The target was 30S ribosomal protein S24e from Methanomicrobiaceae.

Target sequence: MTTIDINFTKYEESVEMKRKDIEFTLNFEGAIPARKDILDEISLCYGAPQELVALDKLRTVRGKKQANGKARIYPDSQTMKRCEKKPRK

Starting nanobody, numbered sequentially along the chain: EVKLVESGGGLVQPGGSLRLSCAASGFPVSGGLVGWYRQTPGKQRDLVADINIPGGTRYGDSVKGRFTISRDNTKNTVYLQMNSLKPEDTAVYYCARINRIGAIEYNYWGQGTQVTVSS

The predicted pose of the binder on its target:
Amino acid sequence: MTTIDINFTKYEESVEMKRKDIEFTLNFEGAIPARKDILDEISLCYGAPQELVALDKLRTVRGKKQANGKARIYPDSQTMKRCEKKPRK
Amino acid sequence: EVKLVESGGGLVQPGGSLRLSCAASGFPVSGGLVGWYRQTPGKQRDLVADINIPGGTRYGDSVKGRFTISRDNTKNTVYLQMNSLKPEDTAVYYCARINRIGAIEYNYWGQGTQVTVSS
């Protein structure tokens, strides 16, 4: 049995970028969760289609069954394409 | 560390109202998907209502228009206002913070509160 806990630690709205920036931590006992499953959870918890969620590569915590994650939630696909194609600052 | 405590259940006549409370500790109620589930003997727990991190709500089809979920972030409490109660609403009502990630049942549940709708 795999135990996985996701805790959302930051939620900020960028009026300029018209997006929501989120941060979270994962605690897990087995394999790290698949990206699709993480996107499904974000979609459920934030009420957003997962195609409008940009999820960064997870950063595992050395020596622990933990990872840190960041994601951005966009209002529409046009905004997402524009913002995700450019280097962020 | 995460703990959920339900209250407000009881016996009520058809057409009556009850308000359930779910006091949370160990996490802010605005920091997760928190909801109400109900269970009758021999059946699985069914979603009644939940409220997501931004405050969006979902309802089971059988309770839409009669039940309202809300939260008070200063009291770290989630509420379920139940109006126009029917005998079929009789169940144990559980408060839960639900994580659905992976092949996973890492959910936090309260102990439940009995709601009985009977004349």

All structures and outcomes described here were computed predictions, and none was measured in a laboratory.

In the first trial, Leu33Thr was computed to be strongly negative for binding relative to the starting design, which remained the template (the best design so far). Leu33, in the binder's CDR1, had rested against target Leu44, whereas the variant could not be placed reliably on the target. The shorter, more polar threonine was probably a poor partner for that hydrophobic side chain.

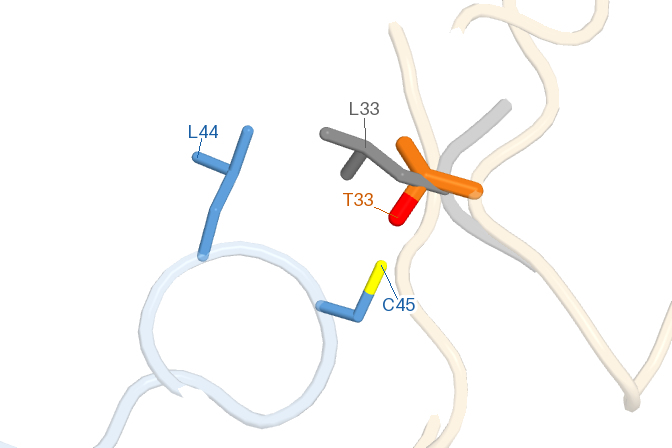
Leu33Thr is shown with target Leu44 and Cys45, with the old side chain in gray, the new one in orange and target residues in blue. Dashes in these pictures mark polar contacts in a single prediction; the text follows the consensus of the predictions, so the two can differ.

Changing the binder by Gly102Gln had no net effect on predicted binding. The CDR3 glycine had made no consistent target contact, and the glutamine reached target Asp37. Binder Arg97 also gained a hydrogen bond to the backbone of target Ile6, a residue that binder Ile101 now touched. These additions brought no evident advantage, and the swap was not kept.

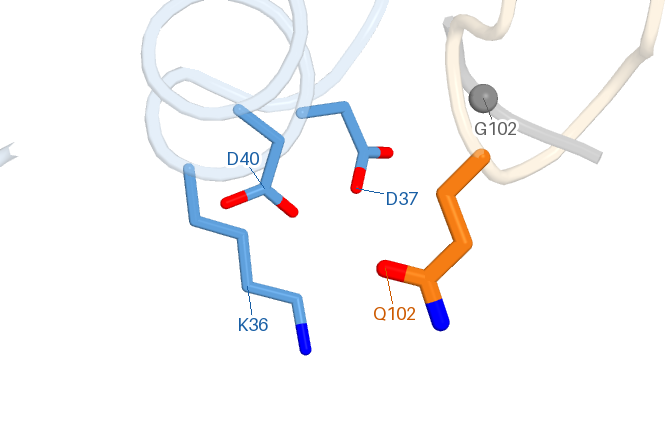
Gly102Gln is shown with target Lys36, Asp37 and Asp40.

The variant Arg97Leu/Gly102Ile gave a large loss of predicted affinity and was dropped. Arg97, in CDR3, had hydrogen-bonded to target Asn7, which a leucine side chain cannot do, while binder Gly102 had no regular partner. Loss of the polar contact was a plausible cause, but the variant had no dependable bound structure and the two swaps were not separated.

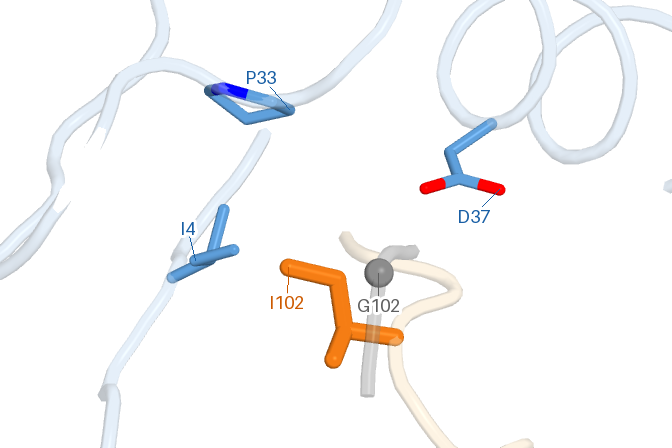
Gly102Ile is shown with target Ile4, Pro33 and Asp37, with the variant laid onto the earlier design's pose.

With Asn52Ala/Asn99Ile, modelled binding deteriorated sharply, and the template stayed as it was. Asn52 in CDR2 had lain against target Cys45, and Asn99 in CDR3 had hydrogen-bonded to target Asp5. The variant's position on the target was uncertain. Trimming the first side chain, placing a hydrocarbon beside the acidic aspartate, or both could have been responsible.

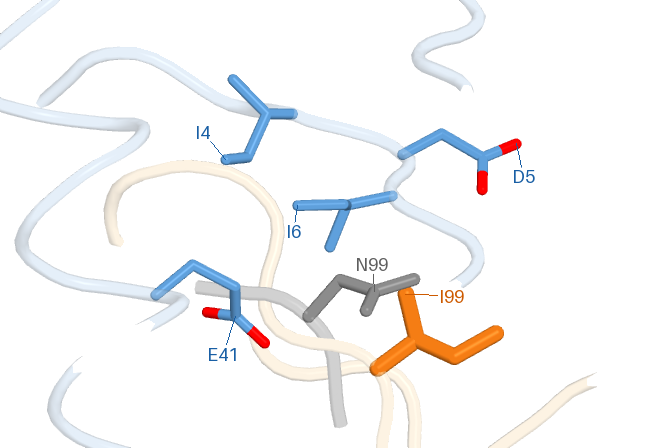
Asn99Ile is shown with target Ile4, Asp5, Ile6 and Glu41.

Gly32Ala was computed to be positive for binding, and the variant became the template. Neither glycine nor alanine at this CDR1 position touched the target consistently. Binder Arg97 gained a hydrogen bond to the backbone of target Ile6, but that bond had also appeared with Gly102Gln without benefit, so the contacts did not clearly explain the result. Alanine may have steadied the loop by restricting its backbone.

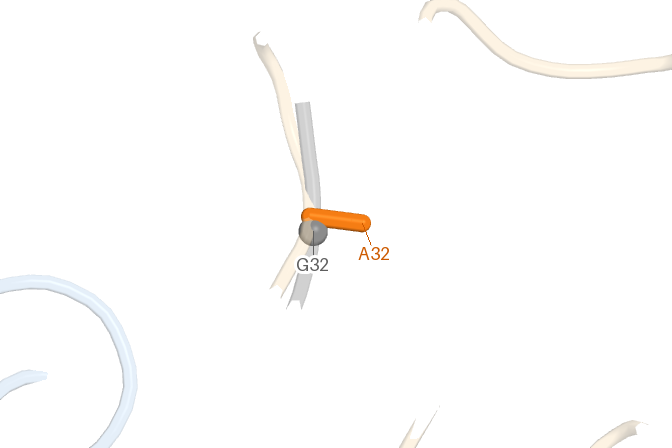
Gly32Ala is shown with no target residue close enough to be drawn.

Introducing Arg97Ser/Ile101Tyr severely impaired predicted binding, and neither swap was retained. In the template, Arg97 formed a salt bridge with target Asp5 and hydrogen bonds to target Asn7 and the Ile6 backbone. Binder Ile101 nestled among target Ile4, Ile6, Pro33 and Glu41. No reliable complex emerged for the variant. Serine lacks arginine's reach and charge, and tyrosine may have been too bulky for its site, although the trial could not apportion the effect.

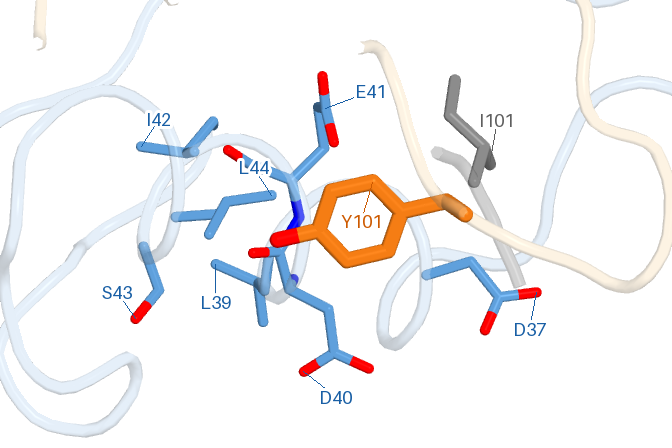
Ile101Tyr is shown with target Asp37 and Leu39 through Leu44, with the variant laid onto the earlier design's pose.

Ile53Met led to a large loss of predicted affinity and was set aside. Ile53, in CDR2, had fitted against target Phe8, Cys45 and Tyr46, with its backbone hydrogen-bonded to that of Cys45. The methionine variant found no well-defined placement. Because methionine is also hydrophobic, the result suggested that this patch favored the compact, branched shape of isoleucine over a longer, flexible chain.

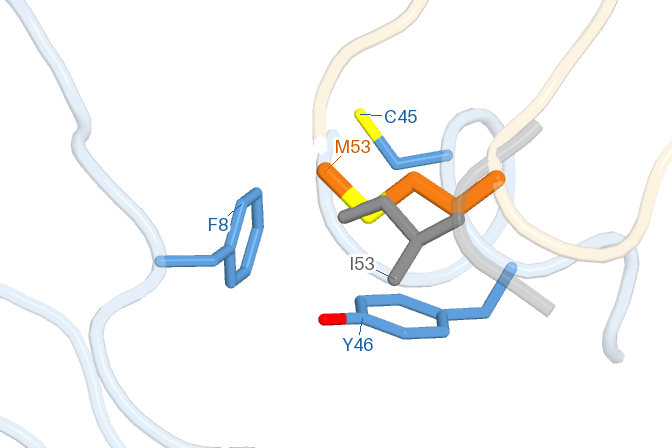
Ile53Met is shown with target Phe8, Cys45 and Tyr46.

For Ile53Gln, at the same position, computed binding also deteriorated sharply, leaving the template unchanged. Again, no trustworthy bound arrangement replaced the isoleucine's contacts with target Phe8, Cys45 and Tyr46. Glutamine shares methionine's flexibility and lack of branching near the backbone, and its polar amide was probably costly to bury in this largely nonpolar patch.

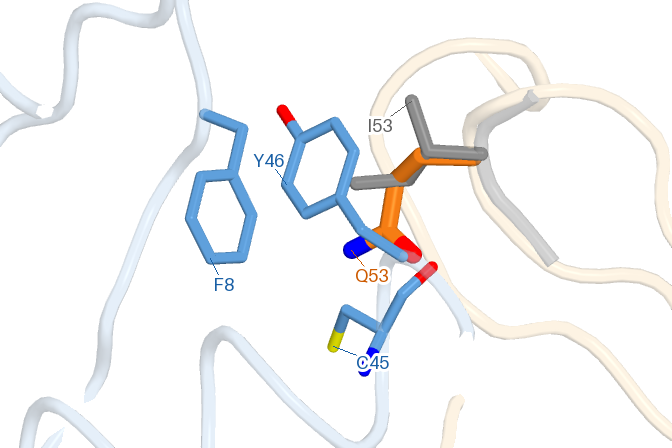
Ile53Gln is shown with target Phe8, Cys45 and Tyr46, with the variant laid onto the earlier design's pose.

Against the template, Arg100Gly was computed to be neutral for binding, and it was not carried forward. This CDR3 residue hydrogen-bonded to target Glu41 through its backbone, and glycine preserved the bond. Binder Asn99 also gained a hydrogen bond to the backbone of target Ile6. The arginine side chain thus appeared to contribute little, despite the acidic residue nearby.

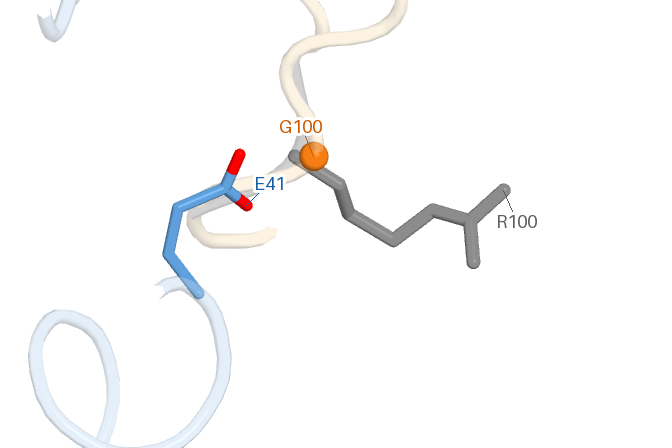
Arg100Gly is shown with target Glu41.

The paired swap Glu105Asp/Tyr108Arg enhanced predicted binding and joined Ala32 in the template. Binder position 105 had no persistent target contact before or after. Tyr108, also in CDR3, had hydrogen-bonded to target Asp5, whereas the arginine had no consistent partner in this structure. The contacts therefore did not account for the gain. Added positive charge near Asp5 may have helped, but neither swap could be credited alone.

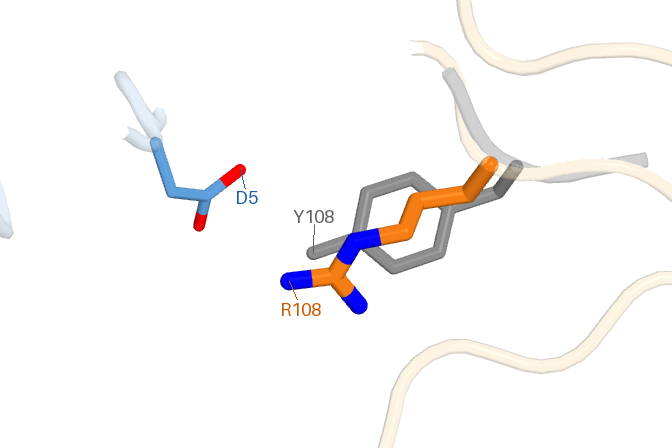
Tyr108Arg is shown with target Asp5.

The variant Leu33Phe showed a loss of predicted affinity and was not adopted. Like the leucine it replaced, the phenylalanine lay against target Leu44 and Cys45, so no missing contact explained the decline. Taken with the much larger loss for threonine, the result suggested that the site preferred a medium-sized aliphatic side chain and accommodated a rigid aromatic ring less well.

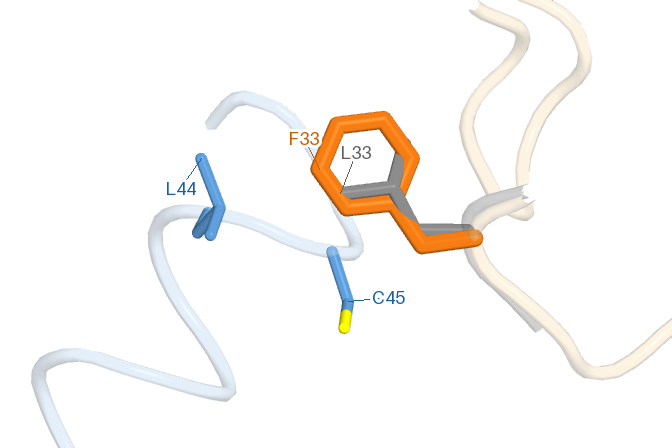
Leu33Phe is shown with target Leu44 and Cys45.

With Gly31Leu, modelled binding improved, and the swap entered the template. The CDR1 glycine had only grazed target Phe8, whereas leucine settled against both Phe8 and Thr9. Elsewhere, binder Asn99 and Ile101 gained close contact with target Asp5, and Asn99 formed a hydrogen bond to the backbone of target Ile6. Covering more nonpolar surface around Phe8 probably contributed, perhaps helped by the closer fit of CDR3.

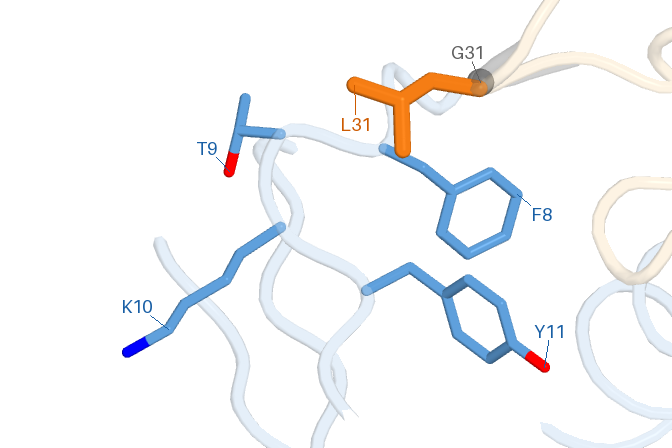
Gly31Leu is shown with target Phe8, Thr9, Lys10 and Tyr11.

Leu33Asn/Arg97Leu was computed to be strongly negative for binding, and the template was kept. Binder Leu33 had covered target Leu44 and Cys45, while binder Arg97 had made a salt bridge with target Asp5 and a hydrogen bond to Asn7. The variant could not be positioned with confidence. It put a polar group at a hydrophobic contact and a hydrophobic group at a polar one, and either mismatch might have sufficed.

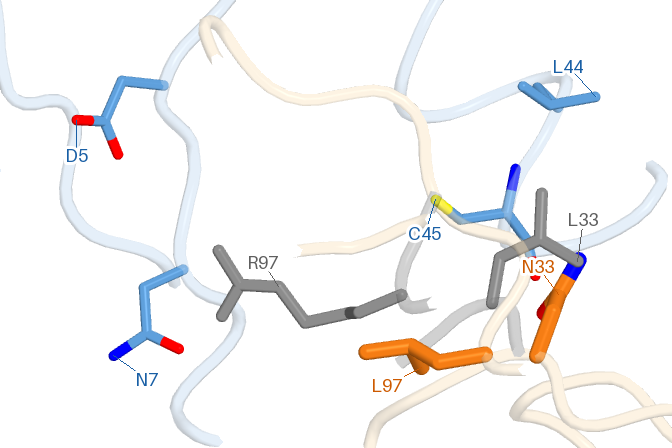
Leu33Asn/Arg97Leu is shown with target Asp5, Asn7, Leu44 and Cys45.

Changing the binder by Ile101Leu produced no net change in predicted binding, so isoleucine stayed. It had touched target Ile4, Asp5 and Pro33, whereas leucine leaned on target Asp37 and Ile38. The new contacts apparently compensated for the old ones, suggesting that this part of the target could accept a similarly sized aliphatic side chain in more than one way.

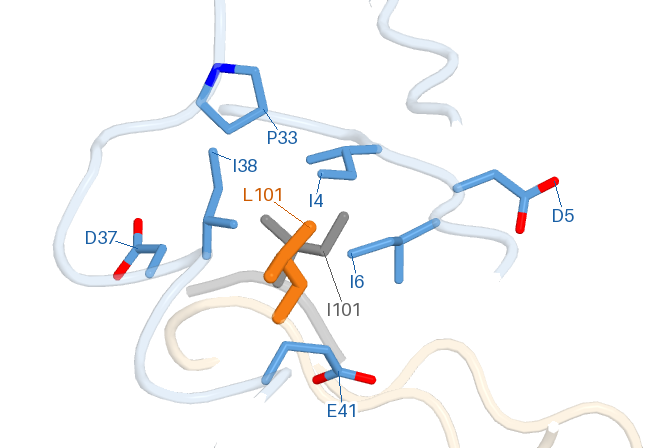
Ile101Leu is shown with target residues including Ile4, Asp5, Pro33, Asp37 and Ile38.

Arg108His left predicted affinity on a par with the template and was not retained. By this stage binder Arg108 formed a salt bridge with target Asp5, which histidine only brushed. Binder Asn99 and Ile101 also lost their close contact with Asp5, while Ile101 reached target Glu41 and binder Tyr106 reached target Thr3. Either the salt bridge contributed little or the new contacts offset its loss.

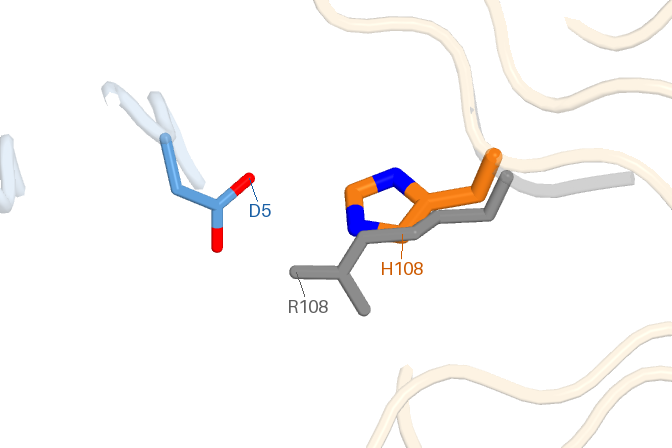
Arg108His is shown with target Asp5.

For Arg97Thr, computed binding deteriorated, and arginine remained in the template. Threonine made no lasting target contact, giving up the salt bridge with target Asp5 and the hydrogen bond to Asn7. Binder Ile101 and Tyr106 also parted from target Pro33 and Ile4, respectively, although binder Pro54 gained contact with target Lys20. This single swap supported a role for the long, charged side chain in holding CDR3 against the target strand.

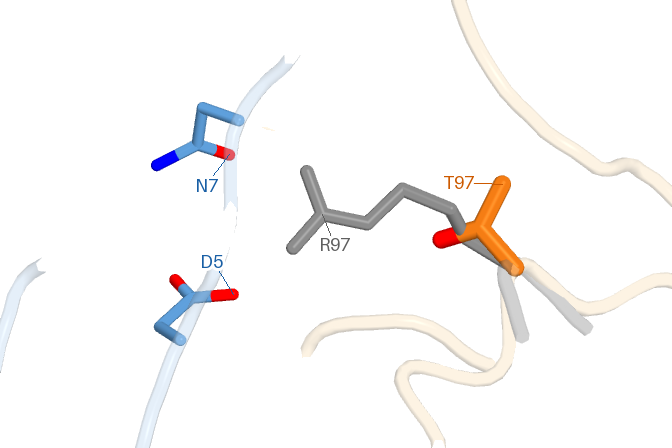
Arg97Thr is shown with target Asp5 and Asn7.

Relative to the template, Pro54Lys was computed to be strongly negative for binding, and it was discarded. The CDR2 proline had sat against target Tyr11 and Tyr46. Lysine held no regular contact, and the binder shifted on the target. Proline probably offered a compact nonpolar surface to the aromatic rings and may also have shaped the loop around binder Ile53.

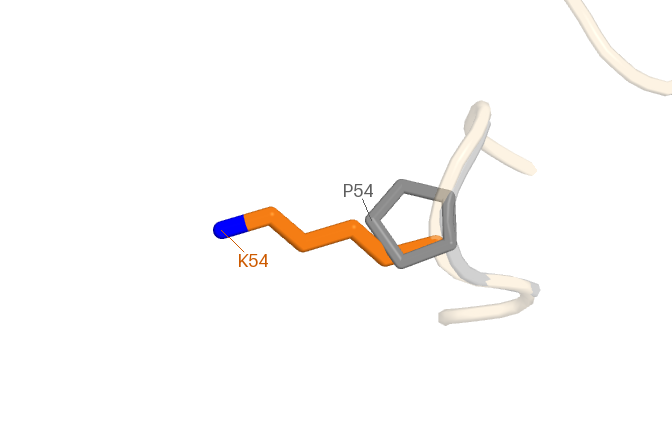
Pro54Lys is shown with the old binder laid onto the new pose and no target residue close enough to be drawn.

The best design of the series carried Gly31Leu/Gly32Ala/Glu105Asp/Tyr108Arg. Its predicted binding was far better than that of the starting design, and its interface was modelled with confidence.

Final sequence: EVKLVESGGGLVQPGGSLRLSCAASGFPVSLALVGWYRQTPGKQRDLVADINIPGGTRYGDSVKGRFTISRDNTKNTVYLQMNSLKPEDTAVYYCARINRIGAIDYNRWGQGTQVTVSS

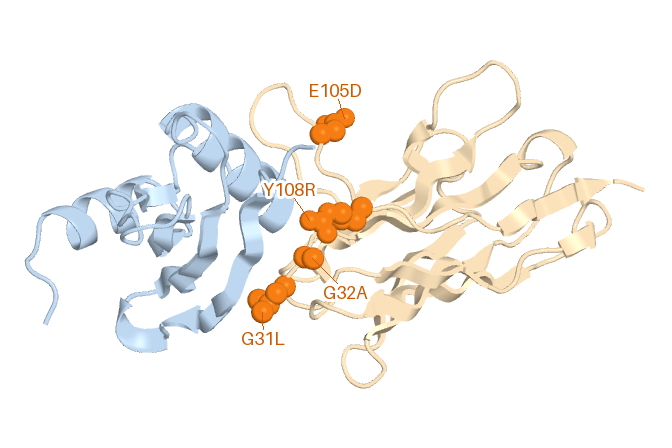
The whole final complex is shown with the target in pale blue, the binder in pale orange and the side chains that differ from the start as orange spheres.

Overall, the predictions favored a binder that met the target's nonpolar surface with closely fitting side chains from CDR1 and CDR2. These were Leu31 against target Phe8 and Thr9, Leu33 against target Leu44 and Cys45, and Ile53 and Pro54 against the aromatic group of target Phe8, Tyr11 and Tyr46, with a backbone hydrogen bond from binder Ile53 to target Cys45. Alanine was preferred to glycine at binder position 32, despite making no consistent contact.

In CDR3, the predictions favored a long, positively charged Arg97 facing target Asp5 and Asn7, and accepted either isoleucine or leucine at position 101. Binder Asn99 bonded to the backbone of target Ile6 and binder Tyr106 covered target Ile4, though neither was varied alone. Binder Asp105 and Arg108 were favored as a pair, while histidine at 108, glycine at 100 and glutamine at 102 made little difference. The changes to avoid were polar side chains at binder positions 33 and 53, hydrophobic ones of a different shape there (phenylalanine and methionine, respectively), lysine in place of Pro54, and a short, uncharged residue in place of Arg97.